Scientist: The target is an acyl carrier protein from Actinomycetes: MSTDVATAAETVRRIWTEVLGDAPGNGAGATFFESGGESITATRLVIRIEEELGAEIEVGDIFEEDPTLESLVRLVGARSGGSEVTP

The starting antibody Fv, numbered sequentially along its heavy (H:) and light (L:) chains, is: VH: EVQLVQSGAEVKKPGESLKISCKGSGYEDDNARMGWVRQMPGKGLEWMGVIRIESQFPRYSPSFQGQVTISADKSISTAYLQWSSLKASDTAMYYCARRNTPTTDSEARFYMDVWGKGTTVTVSS VL: QSVLTQPPSASGTPGQRVTISCSGSSSNIGYLSVYWYQQLPGTAPKLFIYRNNKRPSGVPDRFSGSKSGTSASLAISGLRSEDEADYYCAAIDLSLQGPVFGTGTKVTVL

Computed backbone of the complex, before any changes:
Amino acid sequence: MSTDVATAAETVRRIWTEVLGDAPGNGAGATFFESGGESITATRLVIRIEEELGAEIEVGDIFEEDPTLESLVRLVGARSGGSEVTP
Amino acid sequence: EVQLVQSGAEVKKPGESLKISCKGSGYEDDNARMGWVRQMPGKGLEWMGVIRIESQFPRYSPSFQGQVTISADKSISTAYLQWSSLKASDTAMYYCARRNTPTTDSEARFYMDVWGKGTTVTVSS
Amino acid sequence: QSVLTQPPSASGTPGQRVTISCSGSSSNIGYLSVYWYQQLPGTAPKLFIYRNNKRPSGVPDRFSGSKSGTSASLAISGLRSEDEADYYCAAIDLSLQGPVFGTGTKVTVL
């Protein structure tokens, strides 16, 4: 099973934007809560990520981590079934 | 070793303004978050809100939204808690707190594992 | 506002086991991790348990945490006089989008 890291990152970025609406306030560094996230959007984020990338992310991972988009991309990469990550 | 240094005790009258501070040292990153917690005399702990130092973006508990202002100065790693008009019911201990470091395991921790010593605010006529 | 409910007090003699309950809801403990803080008189709270049952470095292993459903428990085995303090549970609450603390339990060593 192959994973395209650039495509996975692009997919997570798209899902983030679609679920949370606006771009982060001070650029790409805004966190989930800073972007207006809450329980419904966390649930949508988790469902979309599993459907499109097969990564097992839970709502708890989102709420307890309050990730930035960048840190969510890293978490998704780690949870994509243990696939190797190539540079 | 993250350390939090809070400003000194305050004695104020109702209607006065106040700004108290919490300065972090020892470790800095772009995800540093500073939370504020109130403890009224003889009462428990209440989360007031949090600010991410780098973005200077505050979030408030609904109970404190509009009652206080949380702000930061990232150039000196300092967060602030501010009242425009103090009330006697603002008499309390105010703690700042944050998570330790953004390592793999510590990032999974709740962000309040390092606490300042607190600032006592007394508001009386 | 959401609050986690704890008994106001608990007591024991040295060497005994004391447990402290923390009752929450599906919007916090039922779905998210539980944390416990010890507050010695006149001092700031100190994190004793994180993510339900883990201890930071320096916290004795006689402190243990557990969670079942929407409730959590802190156990102190081998009770010692230095354990006399206030103990607070905490969790992230989905509707607050932030932490909620328990009402607090004063532990007395007899």

Colleague: Every structure and every effect on binding discussed here is predicted by computation rather than measured.

Scientist: What does H:F57N/L:R51N do?

Colleague: Its predicted effect is negative, so the starting design stays. Originally, H:F57 rests against target E34 and L:R51 grazes target E64. The mutant cannot be placed reliably on the target, so its contacts are unknown, and neither change can be blamed alone.

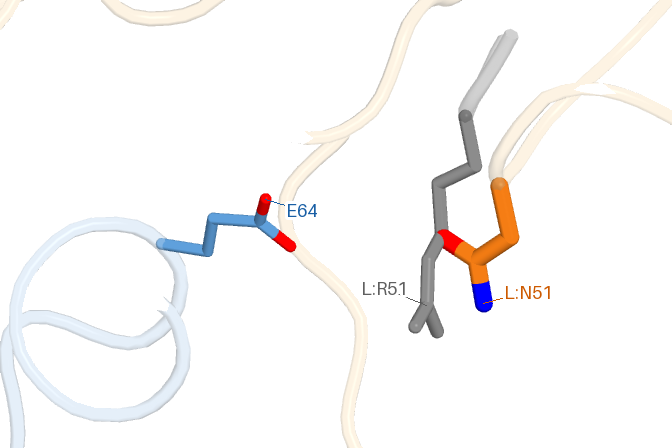
L:R51N is shown near target E64, with the old side chain gray, the new one orange and the target's residues blue. Each close-up shows one of several predicted models, with close polar atoms joined by dashes; some don't hold up in repeat predictions, and the text doesn't count them.

Scientist: How about H:S55K/H:F57Y/H:R59V?

Colleague: The predicted effect is again negative, and the start is kept. In the original CDR-H2 loop, H:S55 hydrogen-bonds to target E34, H:F57 lies against that glutamate, and H:R59 leans on target F33. The mutant has no dependable pose. Resizing three neighbors together may spoil their fit.

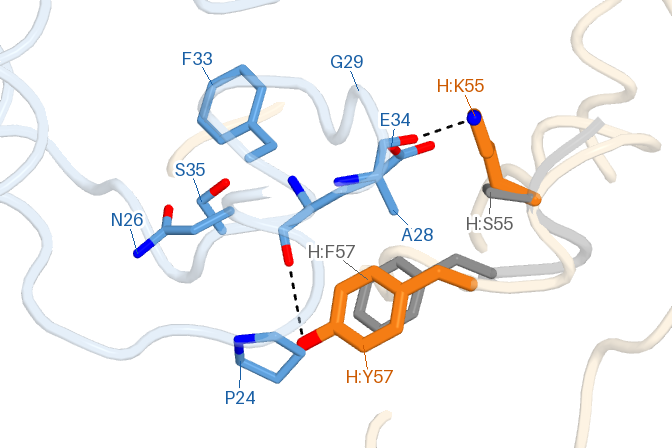
H:F57Y and H:S55K appear with nearby target residues, including F33 and E34.

Scientist: What happens with L:Y31R?

Colleague: The predicted effect is positive, making this the best design so far. The CDR-L1 tyrosine sits against target V59, whereas arginine only brushes it, and the binder shifts position. A positive charge may suit this acidic target, but the contacts themselves don't explain the gain.

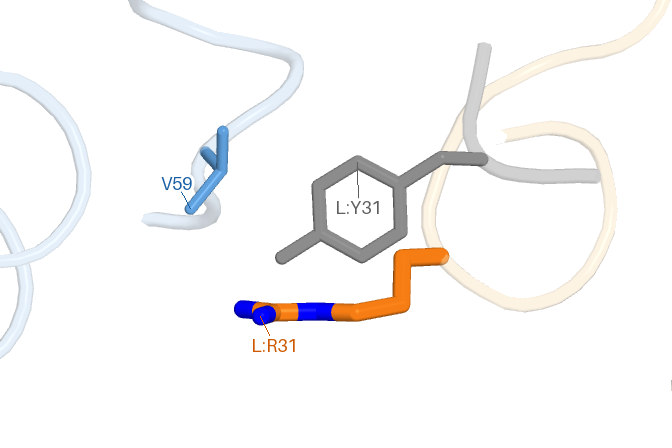
L:Y31R is shown beside target V59.

Scientist: And adding H:F110Y/L:I92M to that?

Colleague: This mutant has a positive predicted effect, and both changes carry forward. Neither aromatic residue at H:110, in CDR-H3, keeps a steady target contact. In CDR-L3, L:M92 nestles against target F63 and E64 as isoleucine does, while L:Q97 gains contact with target F33. Flexible methionine might fit more comfortably, though its contribution isn't isolated.

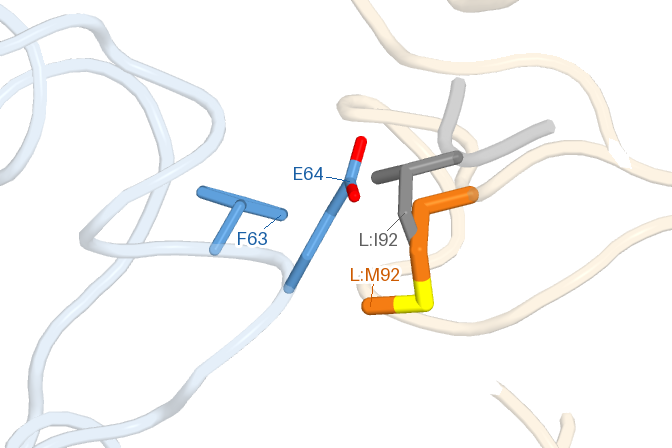
L:I92M is drawn with target F63 and E64.

Scientist: What comes of H:R33W/H:F57E?

Colleague: A negative predicted effect, so both are dropped. H:R33, in CDR-H1, forms a salt bridge with target D66 and hydrogen-bonds to its backbone. Tryptophan touches and hydrogen-bonds to that aspartate without pairing charges. H:E57 hardly reaches target E34, and their like charges may repel. As the pose moves, L:L94 and L:Q97 gain hydrogen bonds to target S39, but L:Y35 loses its bond to target E64 and L:Q97 leaves target F33.

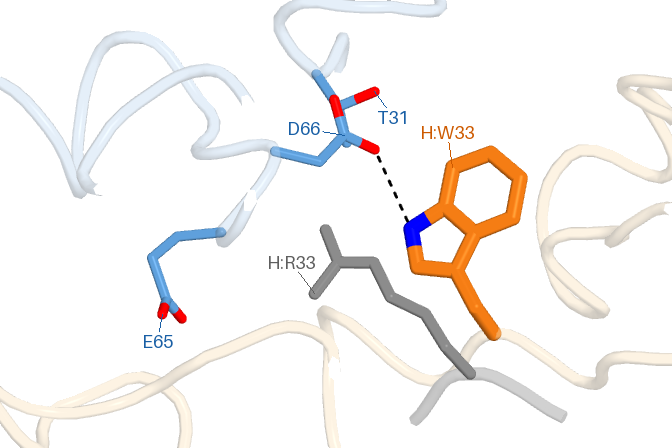
H:R33W is shown with target T31, E65 and D66.

Scientist: What about H:R33Y alone?

Colleague: Its predicted effect is neutral, and arginine stays. Tyrosine trades the salt bridge and backbone bond to target D66 for packing and a hydrogen bond with the same residue. That suggests this position can manage without a positive charge.

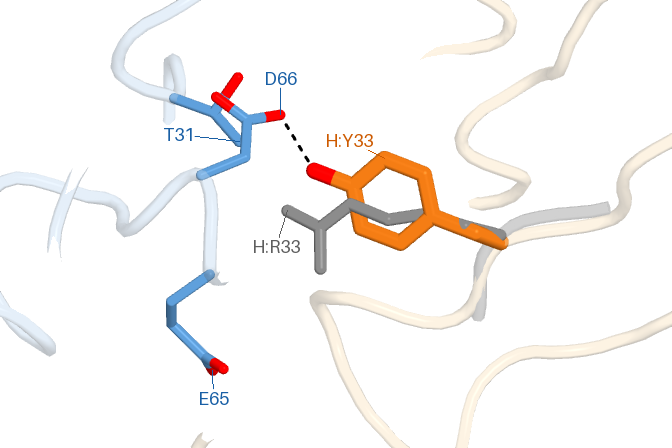
H:R33Y appears alongside target T31, E65 and D66.

Scientist: How does H:E107L fare?

Colleague: The effect is predicted to be negative, so glutamate remains. Neither side chain at this CDR-H3 position contacts the target consistently, and H:R33 even gains packing against target D66. The contacts leave this result unexplained.

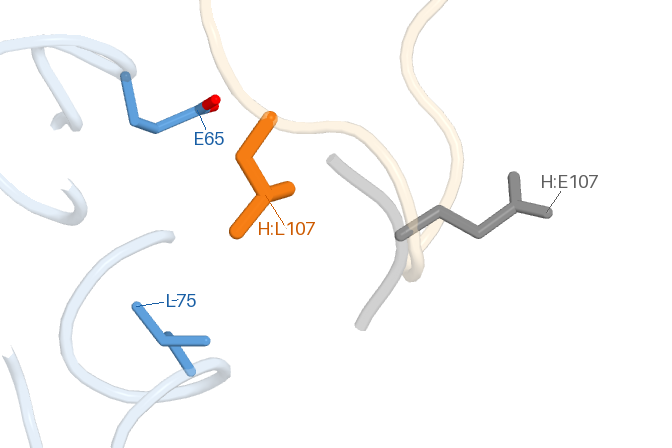
H:E107L is shown near target E65 and L75, with the old binder laid onto the new pose.

Scientist: And L:L94M?

Colleague: The prediction is essentially unchanged, and leucine is kept. It already lies against target S39 and F63 from CDR-L3. Methionine retains both contacts and also reaches target V59, so touching an extra residue need not improve a design.

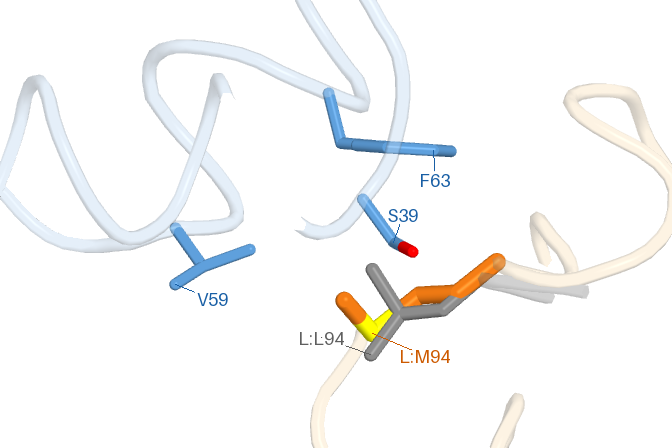
L:L94M is drawn among target S39, V59 and F63.

Scientist: What does H:R59G/L:R31N/L:Y35F give?

Colleague: Against the best design so far, the predicted effect is negative, and none is retained. Glycine gives up the packing of H:R59 against target F33, and asparagine loses the faint contacts of L:R31 with target T43 and V59. Phenylalanine lacks the hydroxyl through which L:Y35 bonds to target E64. H:R33 gains packing with target D66, apparently too little to compensate, though the losses can't be weighed separately.

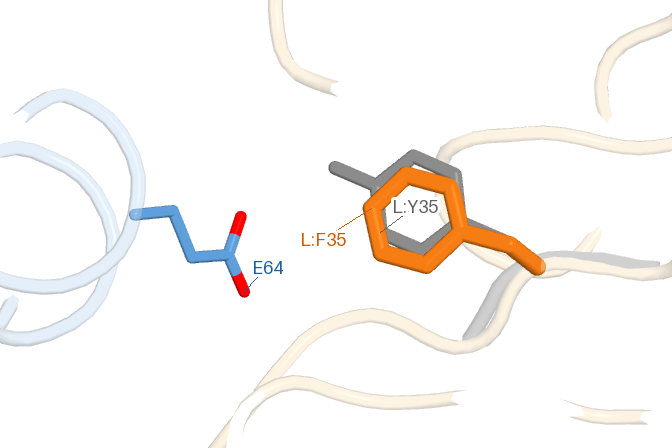
L:Y35F is shown beside target E64.

Scientist: Suppose the changes are H:R33Y/L:R31A?

Colleague: The predicted effect comes out neutral, so neither is adopted. Tyrosine again replaces the salt bridge to target D66 with packing and a hydrogen bond. Alanine loses the light touch on target T43 and V59, and H:R99 loses a salt bridge to target E65. Arginine at L:31 seems dispensable here, which cautions against attributing its earlier gain to charge.

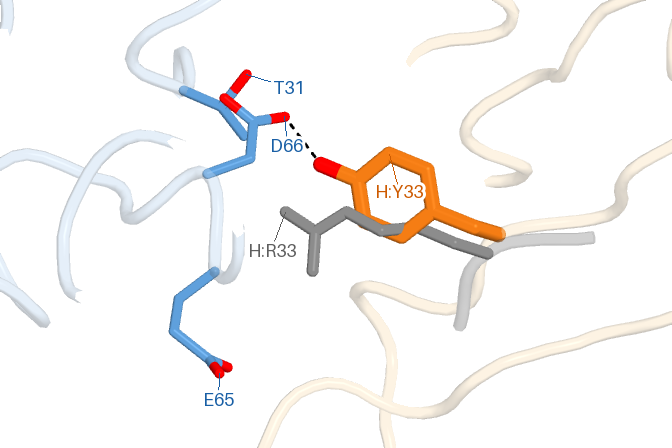
H:R33Y is pictured with target T31, E65 and D66.

Scientist: What is the outcome for H:R52H?

Colleague: Negative in the prediction, so arginine stays. From CDR-H2, H:R52 hydrogen-bonds to the backbone of target G29, rests on target T31 and forms a salt bridge with target E34. Histidine still touches the threonine and hydrogen-bonds to the glutamate, but loses the backbone bond and charge pairing. Arginine's reach and charge probably matter more than the salt bridge gained between H:D30 and target R74.

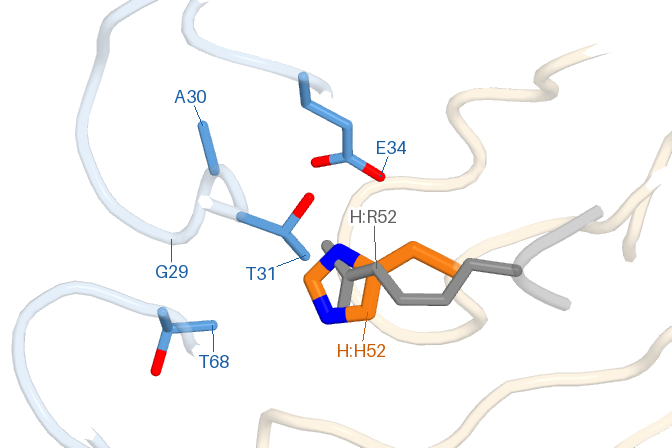
H:R52H appears with target residues including G29, T31 and E34.

Scientist: How about H:A108S/H:R109K?

Colleague: There is no appreciable predicted effect, and the best design so far stands. In CDR-H3, H:A108 skims target E65, while H:R109 lies against it and bonds to it through the binder's backbone. Neither replacement holds a steady contact, suggesting these interactions contribute little overall.

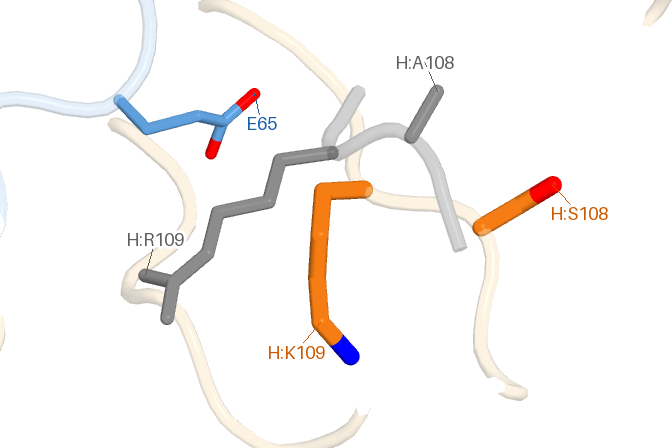
H:R109K and H:A108S are shown near target E65.

Scientist: And H:A108V?

Colleague: Its predicted effect is neutral too, so alanine remains. Valine loses the marginal contact with target E65, and H:R99 loses a hydrogen bond to that residue's backbone. The extra bulk appears to offer nothing.

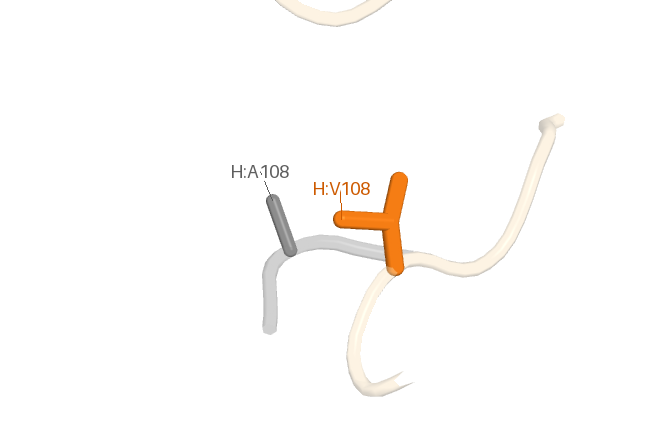
H:A108V is shown with no target residue close enough to draw.

Scientist: What does H:R33Y/H:Q56G/H:R109K do?

Colleague: The predicted effect is positive, and this becomes the best design so far. H:Y33 packs and hydrogen-bonds with target D66 in place of the salt bridge. H:56 has no steady target contact before or after, and H:K109 lets go of target E65.

Elsewhere, H:F57 gains packing with target F33, and L:L94 and L:Q97 gain hydrogen bonds to target S39. Lost are the H:R99 salt bridge to target E65, the L:Y35 bond to target E64 and the L:Q97 contact with target F33. Glycine may let CDR-H2 settle differently, but it is never tried alone, so the credit belongs to the combination.

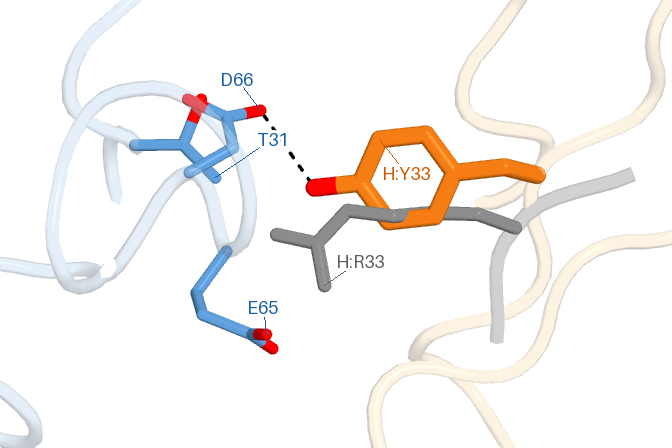
H:R33Y is drawn next to target T31, E65 and D66.

Scientist: And H:F57E on that background?

Colleague: The predicted effect is strongly negative, so phenylalanine stays. Its ring spans target F33 and E34, whereas glutamate touches only the latter. The pose shifts and L:Q97 loses a hydrogen bond to target S39, although it gains contact with target F63, as H:K109 does with target E65. Losing aromatic packing while placing one acid beside another is the likely cost.

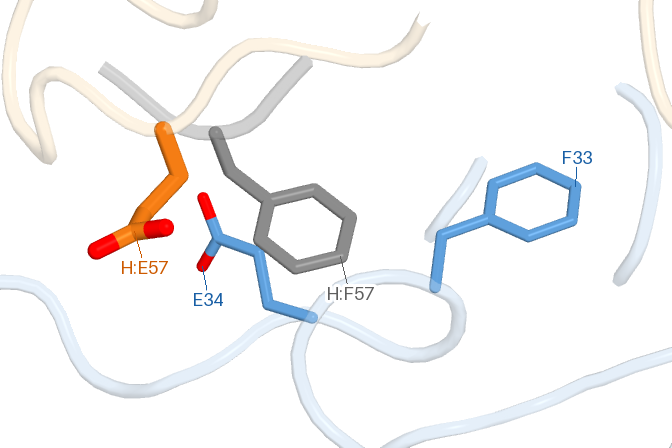
H:F57E is shown with target F33 and E34.

Scientist: Which design is best overall?

Colleague: The one carrying H:R33Y/H:Q56G/H:R109K/H:F110Y/L:Y31R/L:I92M. It is predicted to be far better than the start, with moderate confidence in its interface. Its sequence is: VH: EVQLVQSGAEVKKPGESLKISCKGSGYEDDNAYMGWVRQMPGKGLEWMGVIRIESGFPRYSPSFQGQVTISADKSISTAYLQWSSLKASDTAMYYCARRNTPTTDSEAKYYMDVWGKGTTVTVSS VL: QSVLTQPPSASGTPGQRVTISCSGSSSNIGRLSVYWYQQLPGTAPKLFIYRNNKRPSGVPDRFSGSKSGTSASLAISGLRSEDEADYYCAAMDLSLQGPVFGTGTKVTVL

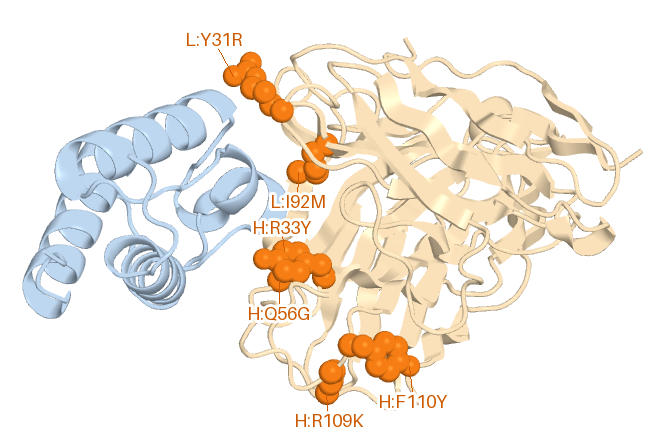
The final complex shows the target in pale blue and the binder in pale orange, with side chains that differ from the start as orange spheres.

Scientist: So what does this target want from a binder?

Colleague: Around target T31, F33 and E34, the predictions favor a long, positive arginine at H:52 and an aromatic ring at H:57, each supported by a single change. H:S55 adds a hydrogen bond and H:R59 adds packing, though both are only changed in groups. Target D66 accepts arginine or tyrosine at H:33, either offering a hydrogen bond.

Target F63 is covered by the nonpolar L:L32, L:M92 and L:L94, with methionine also tolerated at L:94. Polar contacts surround them: L:S33 and H:R99 bond to target E64, L:R51 pairs with target E65, and L:Q97 and the L:L94 backbone bond to target S39.

The predictions favor avoiding an acid at H:57 above all, along with histidine at H:52, leucine at H:107, and stripping the contacts of H:59, L:31 and L:35 together.